# A minibinder for the TrpR-like protein YerC/YecD

Arginines and tyrosines make awkward neighbors for a binder: both combine a polar end with a good deal of greasy surface, so a partner has to accommodate charge, hydrogen bonding and nonpolar contact in a small space. This site on the TrpR-like protein YerC/YecD from Eubacteriales sets both beside small alanines and glycine. All structures here are modeled, and every verdict on binding is a prediction drawn from those models rather than a measurement.

Target, possibly one domain of the full protein: MTNIRNESIDLLFNTIMDLSSVDEFYDFFTDVCTVKELQDMAQRLQIAIMLDKGISYQNITKETGVSAATIGRVSRCLNYGSGGYRSVIDRMKNKTDR

Starting 80-residue binder: MIFSAEAYKSLKGEEQLEYVRKFAEYIRENPDSEELRQEIVEMFNVVDDDGPPYMVEGFADLTNDELANMLEEFAEEAVQ

In silico complex, binder last:
Amino acid sequence: MTNIRNESIDLLFNTIMDLSSVDEFYDFFTDVCTVKELQDMAQRLQIAIMLDKGISYQNITKETGVSAATIGRVSRCLNYGSGGYRSVIDRMKNKTDR
Amino acid sequence: MIFSAEAYKSLKGEEQLEYVRKFAEYIRENPDSEELRQEIVEMFNVVDDDGPPYMVEGFADLTNDELANMLEEFAEEAVQ
Repeated sequence: MTNIRNESIDLLFNTIMDLSSVDEFYDFFTDVCTVKELQDMAQRLQIAIMLDKGISYQNITKETGVSAATIGRVSRCLNYGSGGYRSVIDRMKNKTDR
Repeated sequence: MIFSAEAYKSLKGEEQLEYVRKFAEYIRENPDSEELRQEIVEMFNVVDDDGPPYMVEGFADLTNDELANMLEEFAEEAVQ
């Protein structure tokens, strides 16, 4: 397993942590990413949320247009990855479980 | 038919893709079984080996045709 930690990635993440509004996120990520890159990241999060809800591959494809291969890649990260998707999704659930 | 990680990895480009396509057709032509699904997931993990492993439990909702299509998609992306 490759450790990707380095000073430039740390700087990127610390910079992101200092953003304080959705508008600032749009401005920064629009400059840093292509539109497609940003859309792809948002789509992967959407897929992870749908998978966590138990939505079938067929219905995810129907709603999003993504291939089963893309869904599978997100699924293995959700279930067996670094815990990043799980942490974010659990945080979302805590907000709605009031 | 027996999928070989060694054979797959020794090939390049279109030859790799053609190797995978033969197994995709094998999958489509055979009845669904736990043994076949384990073979398919092993193929997934050889062809798309840059991440956490695929597991059989993740594919309960998919048919053999859909799994064959996934295998081909993984292989097409791997040769890009």

The binder meets the target with a long loop and with helix 4. In the loop, D48 forms salt bridges with target R73 and R76, while P52, Y54, M55 and L62 lie across a mostly helical surface that includes target Y57, G72, R76 and Y80. Helix 4 presents M70, E73, F74 and E77 to target S67, A68, A69 and R73. Every swap is in the binder, and each candidate is built on and compared with the running best.

## Acidic side chains of the loop and helix 4

The paired swaps D48N and D50S are predicted to be strongly deleterious. D48 bridges both target arginines and makes a backbone hydrogen bond with R76, whereas D50 only grazes R76. The candidate has no reliable docked arrangement. Removing negative charge beside the arginines is a plausible cause, though the two swaps cannot be separated.

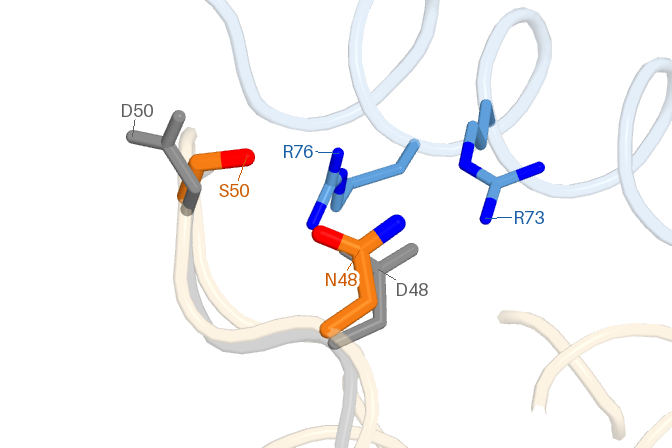
D48N and D50S near target R73 and R76, with old side chains in gray, new ones in orange and target residues in blue. Dashes in these pictures mark polar contacts in a single prediction; the description keeps to bonds found in a majority of the models.

With E73P, predicted binding is sharply reduced. Binder E73 hydrogen-bonds to target S67 and the backbone of A69, and also rests against A69. Proline cannot make those bonds and tends to distort a helix, which may be why the model finds no dependable placement.

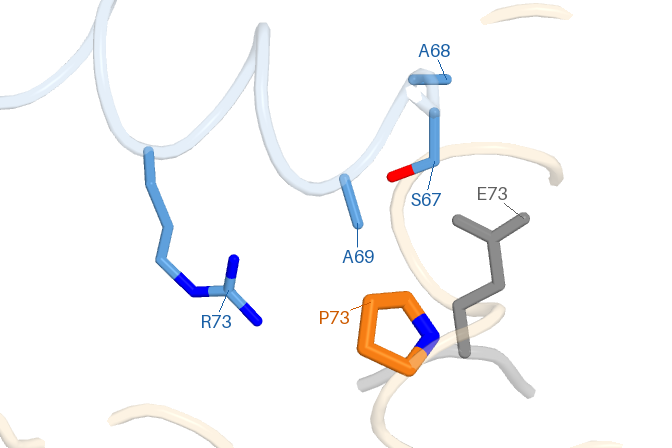
E73P beside target S67, A68, A69 and R73.

D61N is disfavored by the calculation. D61 brushes target S56, and N61 has no lasting contact. Elsewhere, binder D50 and G58 gain backbone hydrogen bonds with target R76 and Y80 respectively, and binder M70 reaches target Y57, while binder Y54 leaves target G72. These mixed shifts do not clearly explain the decline.

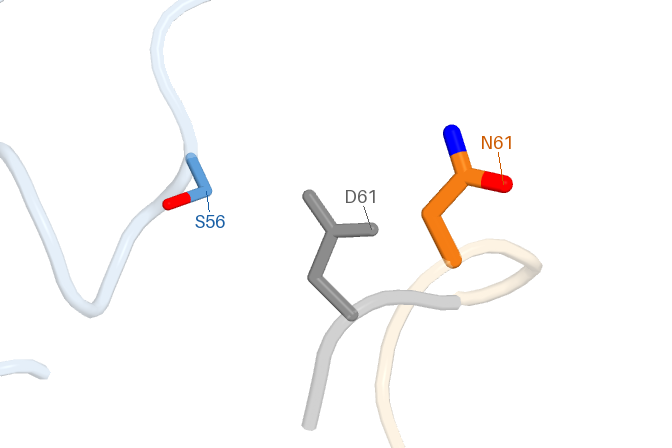
D61N near target S56.

A candidate carrying E73Y is less likely to bind, by the model. Tyrosine still leans on target A69 but loses the hydrogen bonds to S67 and the A69 backbone, and binder Y54 again parts from target G72. Covering the alanine seems a poor substitute for the glutamate's polar contacts.

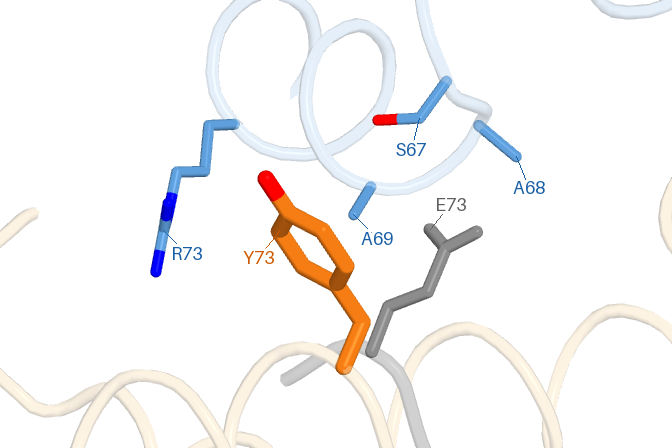
E73Y with target S67, A68, A69 and R73.

## The loop along target R76 and Y80

G58D is predicted to be highly advantageous. Glycine has only a glancing contact with target Y57, whereas aspartate hydrogen-bonds to target Y80 and sits against it. A short polar side chain probably suits this tyrosine by engaging it in both ways. The candidate becomes the running best.

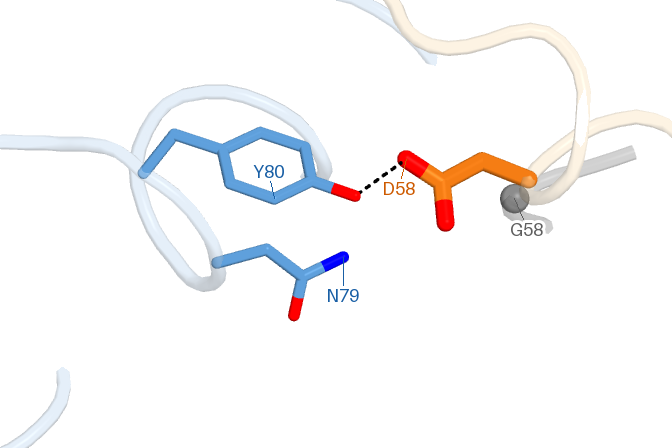
G58D next to target N79 and Y80.

Y54Q makes binding far less likely, by the model. Binder Y54 lies against target G72 and R76, and with glutamine the complex cannot be modeled with confidence. A flat ring can cover the surface that glycine leaves open and lie along an arginine, something a narrow, flexible amide presumably does less well.

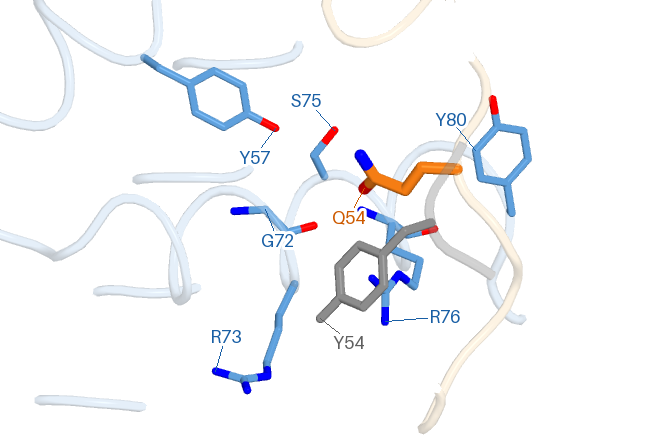
Y54Q among target Y57, G72, R73, S75, R76 and Y80.

Together, D58P and E77Y are heavily disfavored by the calculation. P58 gives up the aspartate's hold on target Y80 and merely skims target Y57 and S75. Y77 loses the salt bridge to target R73 and finds no stable replacement. Binder F59 gains contact with target Y57, apparently too little to compensate, and either swap could account for the drop.

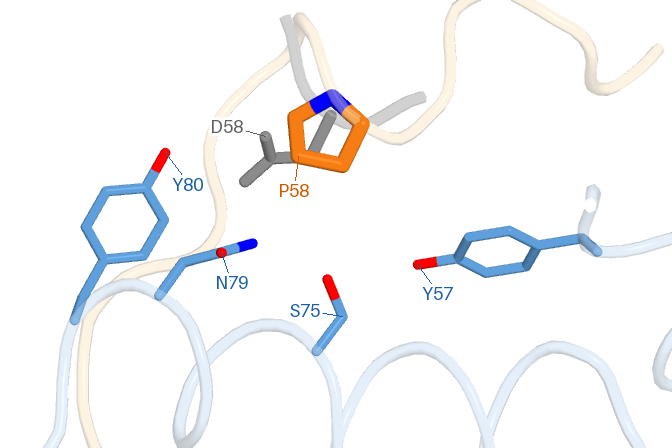
D58P with target Y57, S75, N79 and Y80.

For D48H, predicted binding is reduced. Histidine keeps the backbone hydrogen bond with target R76 but bridges neither arginine. Binder D50 takes up a salt bridge with R76, which may soften the loss but leaves the bridge to target R73 unreplaced.

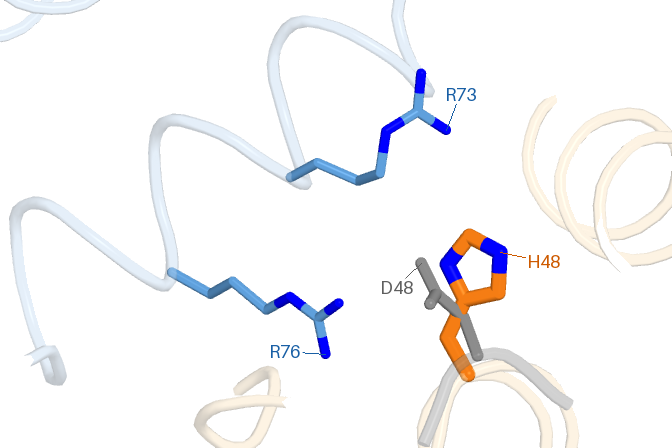
D48H facing target R73 and R76.

M55E is predicted to be severely damaging. Methionine lays its nonpolar side chain against target Y80, and the glutamate candidate has no trustworthy docking. The likely cost is a charge placed against an aromatic ring, close to the already acidic binder D58.

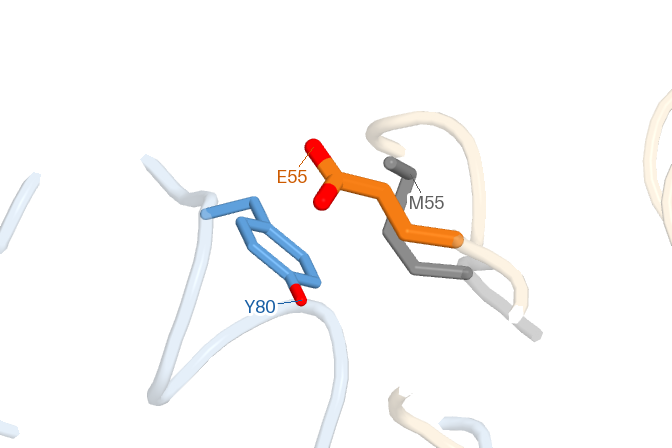
M55E beside target Y80.

The calculation strongly disfavors P53H. Binder P53 makes only faint contact with target R76 and Y80, so its contacts do not explain why the candidate's placement becomes uncertain. The proline may instead shape the loop for its neighbors P52 and Y54.

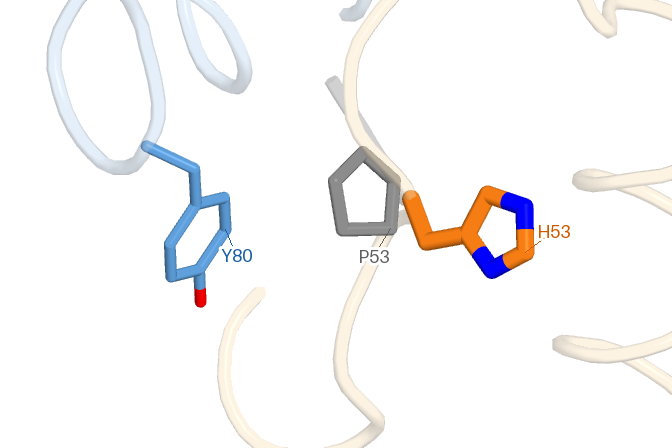
P53H near target Y80.

## Around target R73 and G72

E77D is predicted to be beneficial, and it is carried into the running best. Both acids form a salt bridge with target R73, so the contacts alone do not account for the gain. Aspartate is a methylene shorter and may hold the same charge in place with less flexibility.

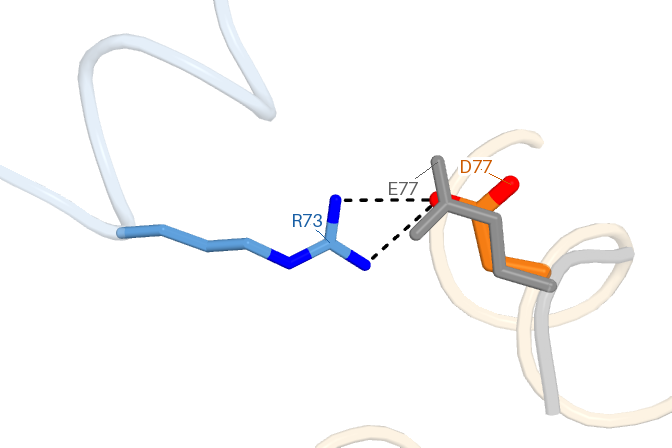
E77D opposite target R73.

Y54Q, now made in a binder with both D58 and D77, is predicted to be very deleterious. The ring that covers target G72 and R76 is gone, and again no convincing complex emerges. The shorter acid on helix 4 does not appear to make up for it.

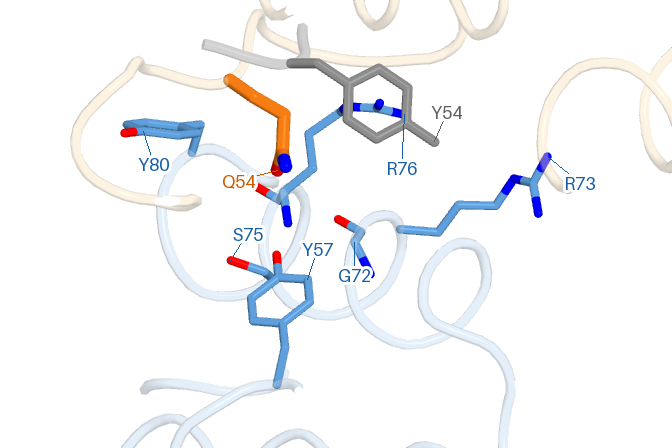
Y54Q surrounded by target Y57, G72, R73, S75, R76 and Y80.

Combining D48L with F74I leaves the binder much less likely to bind, by the model. Leucine cannot form the salt bridges of D48, and isoleucine replaces a ring that rests on target A69 and R73 with a smaller, branched group. The binder is not reliably placed. Both swaps alter partners of target R73, and their shares of the loss are unknown.

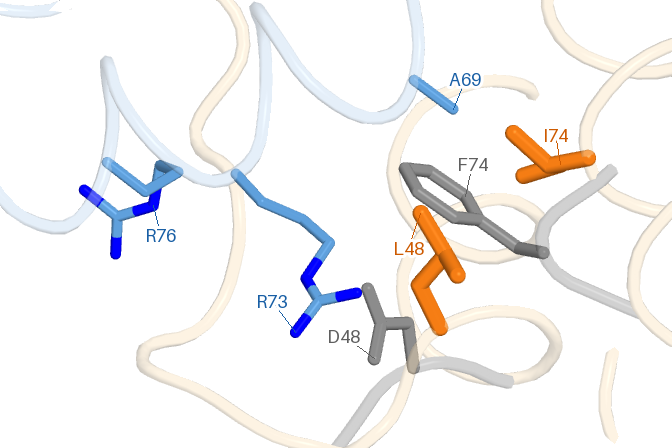
D48L and F74I with target A69, R73 and R76.

## Helices 3 and 4 and target A68 and A69

With E39R and E66T, predicted binding is improved, and both swaps join the running best. Position 39, in helix 3, has no persistent target contact with either side chain. E66, in helix 4, has none either, while T66 just reaches target A68. So little contact does not explain the result. An effect on the binder's own fold or charge distribution is possible, and neither swap can be credited alone.

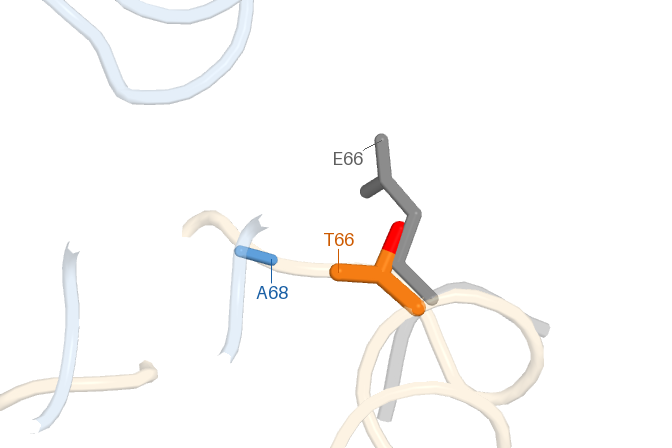
E66T near target A68.

F74P is predicted to be highly damaging. Binder F74 lies over target A69 and R73, and without it the model cannot settle on a bound position. Proline removes that broad nonpolar surface and probably disturbs helix 4 as well, so the result does not measure the ring's contribution alone.

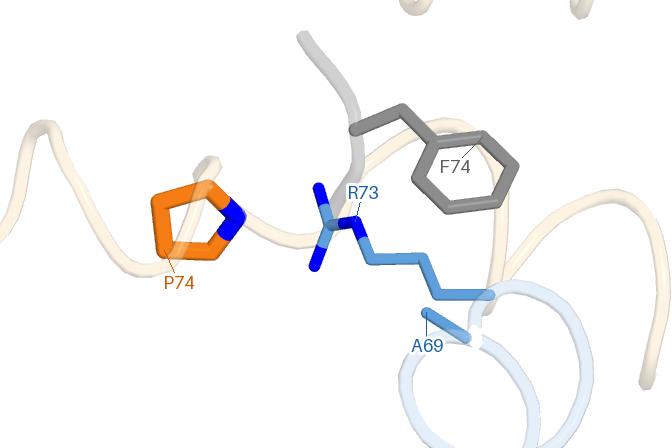
F74P, laid onto the earlier design's pose, with target A69 and R73.

## The loop and the target's arginine pair

Predicted binding is greatly reduced by D48L with L62I. L48 rests against target R76 but loses the salt bridges and backbone hydrogen bond, while I62 keeps the leucine's contact with target Y57. Binder D50 gains a salt bridge to R76, and binder Y54 gains hydrogen bonds to the backbone of target G72 and R73. Binder P52 loses its backbone bond with R76 and its contact with target G81. The missing charge at 48 is the likelier cause, although L62I is not tested separately.

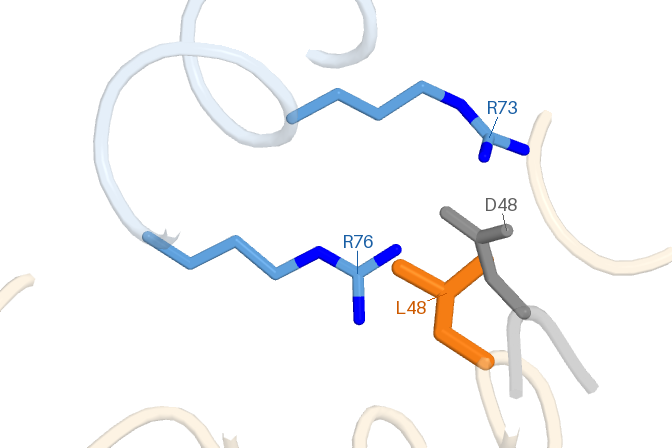
D48L against target R73 and R76.

D48Y is strongly disfavored by the calculation. In place of the aspartate's salt bridges and backbone hydrogen bond, tyrosine offers only a light touch on target R76. Every replacement tried at 48 removes the negative charge and appears in a poorer candidate, suggesting that the arginines need an acid here.

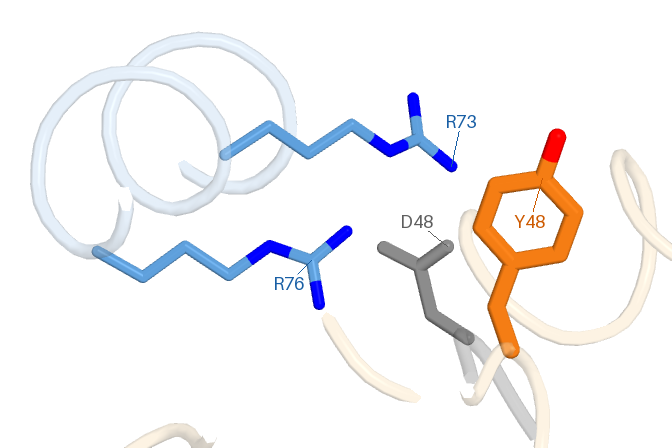
D48Y near target R73 and R76.

The pair D50V and D77Y is predicted to be severely deleterious. D50 only brushes target T2 and R76, and V50 gains a backbone hydrogen bond with R76. Y77, however, trades the salt bridge to target R73 for marginal contact. That loss fits the earlier candidate with tyrosine at 77, but in both cases a second swap clouds the attribution.

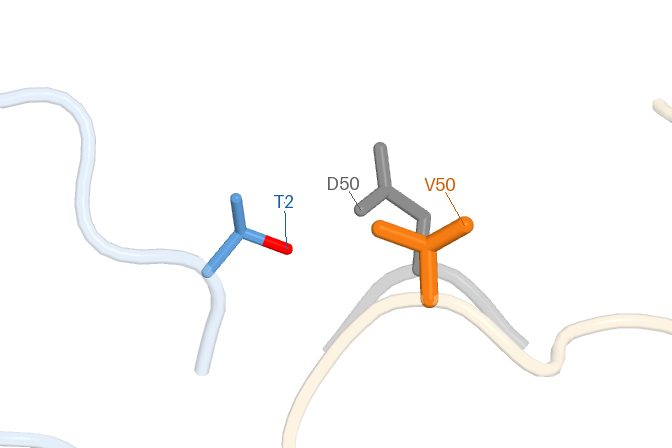
D50V near target T2.

## The resulting complex

The best design overall carries E39R, G58D, E66T and E77D. It is predicted to be much more likely to bind than the start, and its interface is modeled with confidence.

Its sequence is: MIFSAEAYKSLKGEEQLEYVRKFAEYIRENPDSEELRQRIVEMFNVVDDDGPPYMVEDFADLTNDTLANMLEEFAEDAVQ

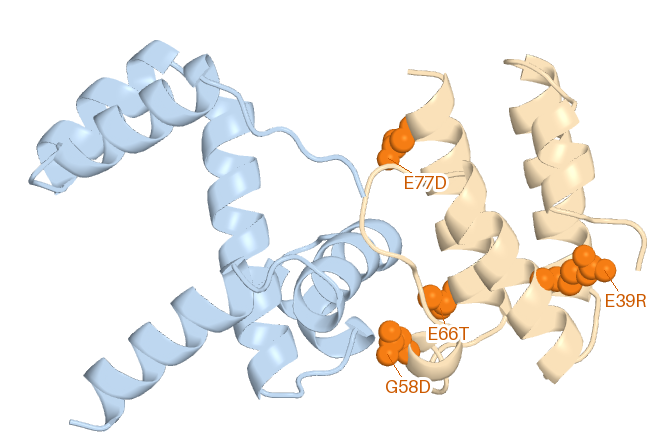
The whole final complex, with the target in pale blue, the binder in pale orange and side chains that differ from the start as orange spheres.

## What this target wants

The predictions favor short acids facing the target's arginines: binder D48 for R73 and R76 together, and binder D77 for R73. They also favor carboxylates as hydrogen-bond partners, with binder D58 at target Y80 and binder E73 at target S67.

Between these polar anchors, the favored design keeps rings and nonpolar side chains. Binder Y54 covers target G72 and R76 and hydrogen-bonds to R76, M55 meets target Y80, and F74 lies on target A69 and R73. Binder P52 touches target R76, C77, Y80 and G81, L62 touches target Y57, and M70 touches target A68 and A69, though none of these three is tested alone.

The calculation argues against neutralizing 48, putting tyrosine at 73 or probably 77, replacing the ring at 54 with glutamine, adding an acid at 55, or placing proline at 73 or 74 in helix 4. Sparse contact is no guarantee that a position is free to change: the predictions favor keeping binder P53 and D61, and adopting R39 and T66 as a pair.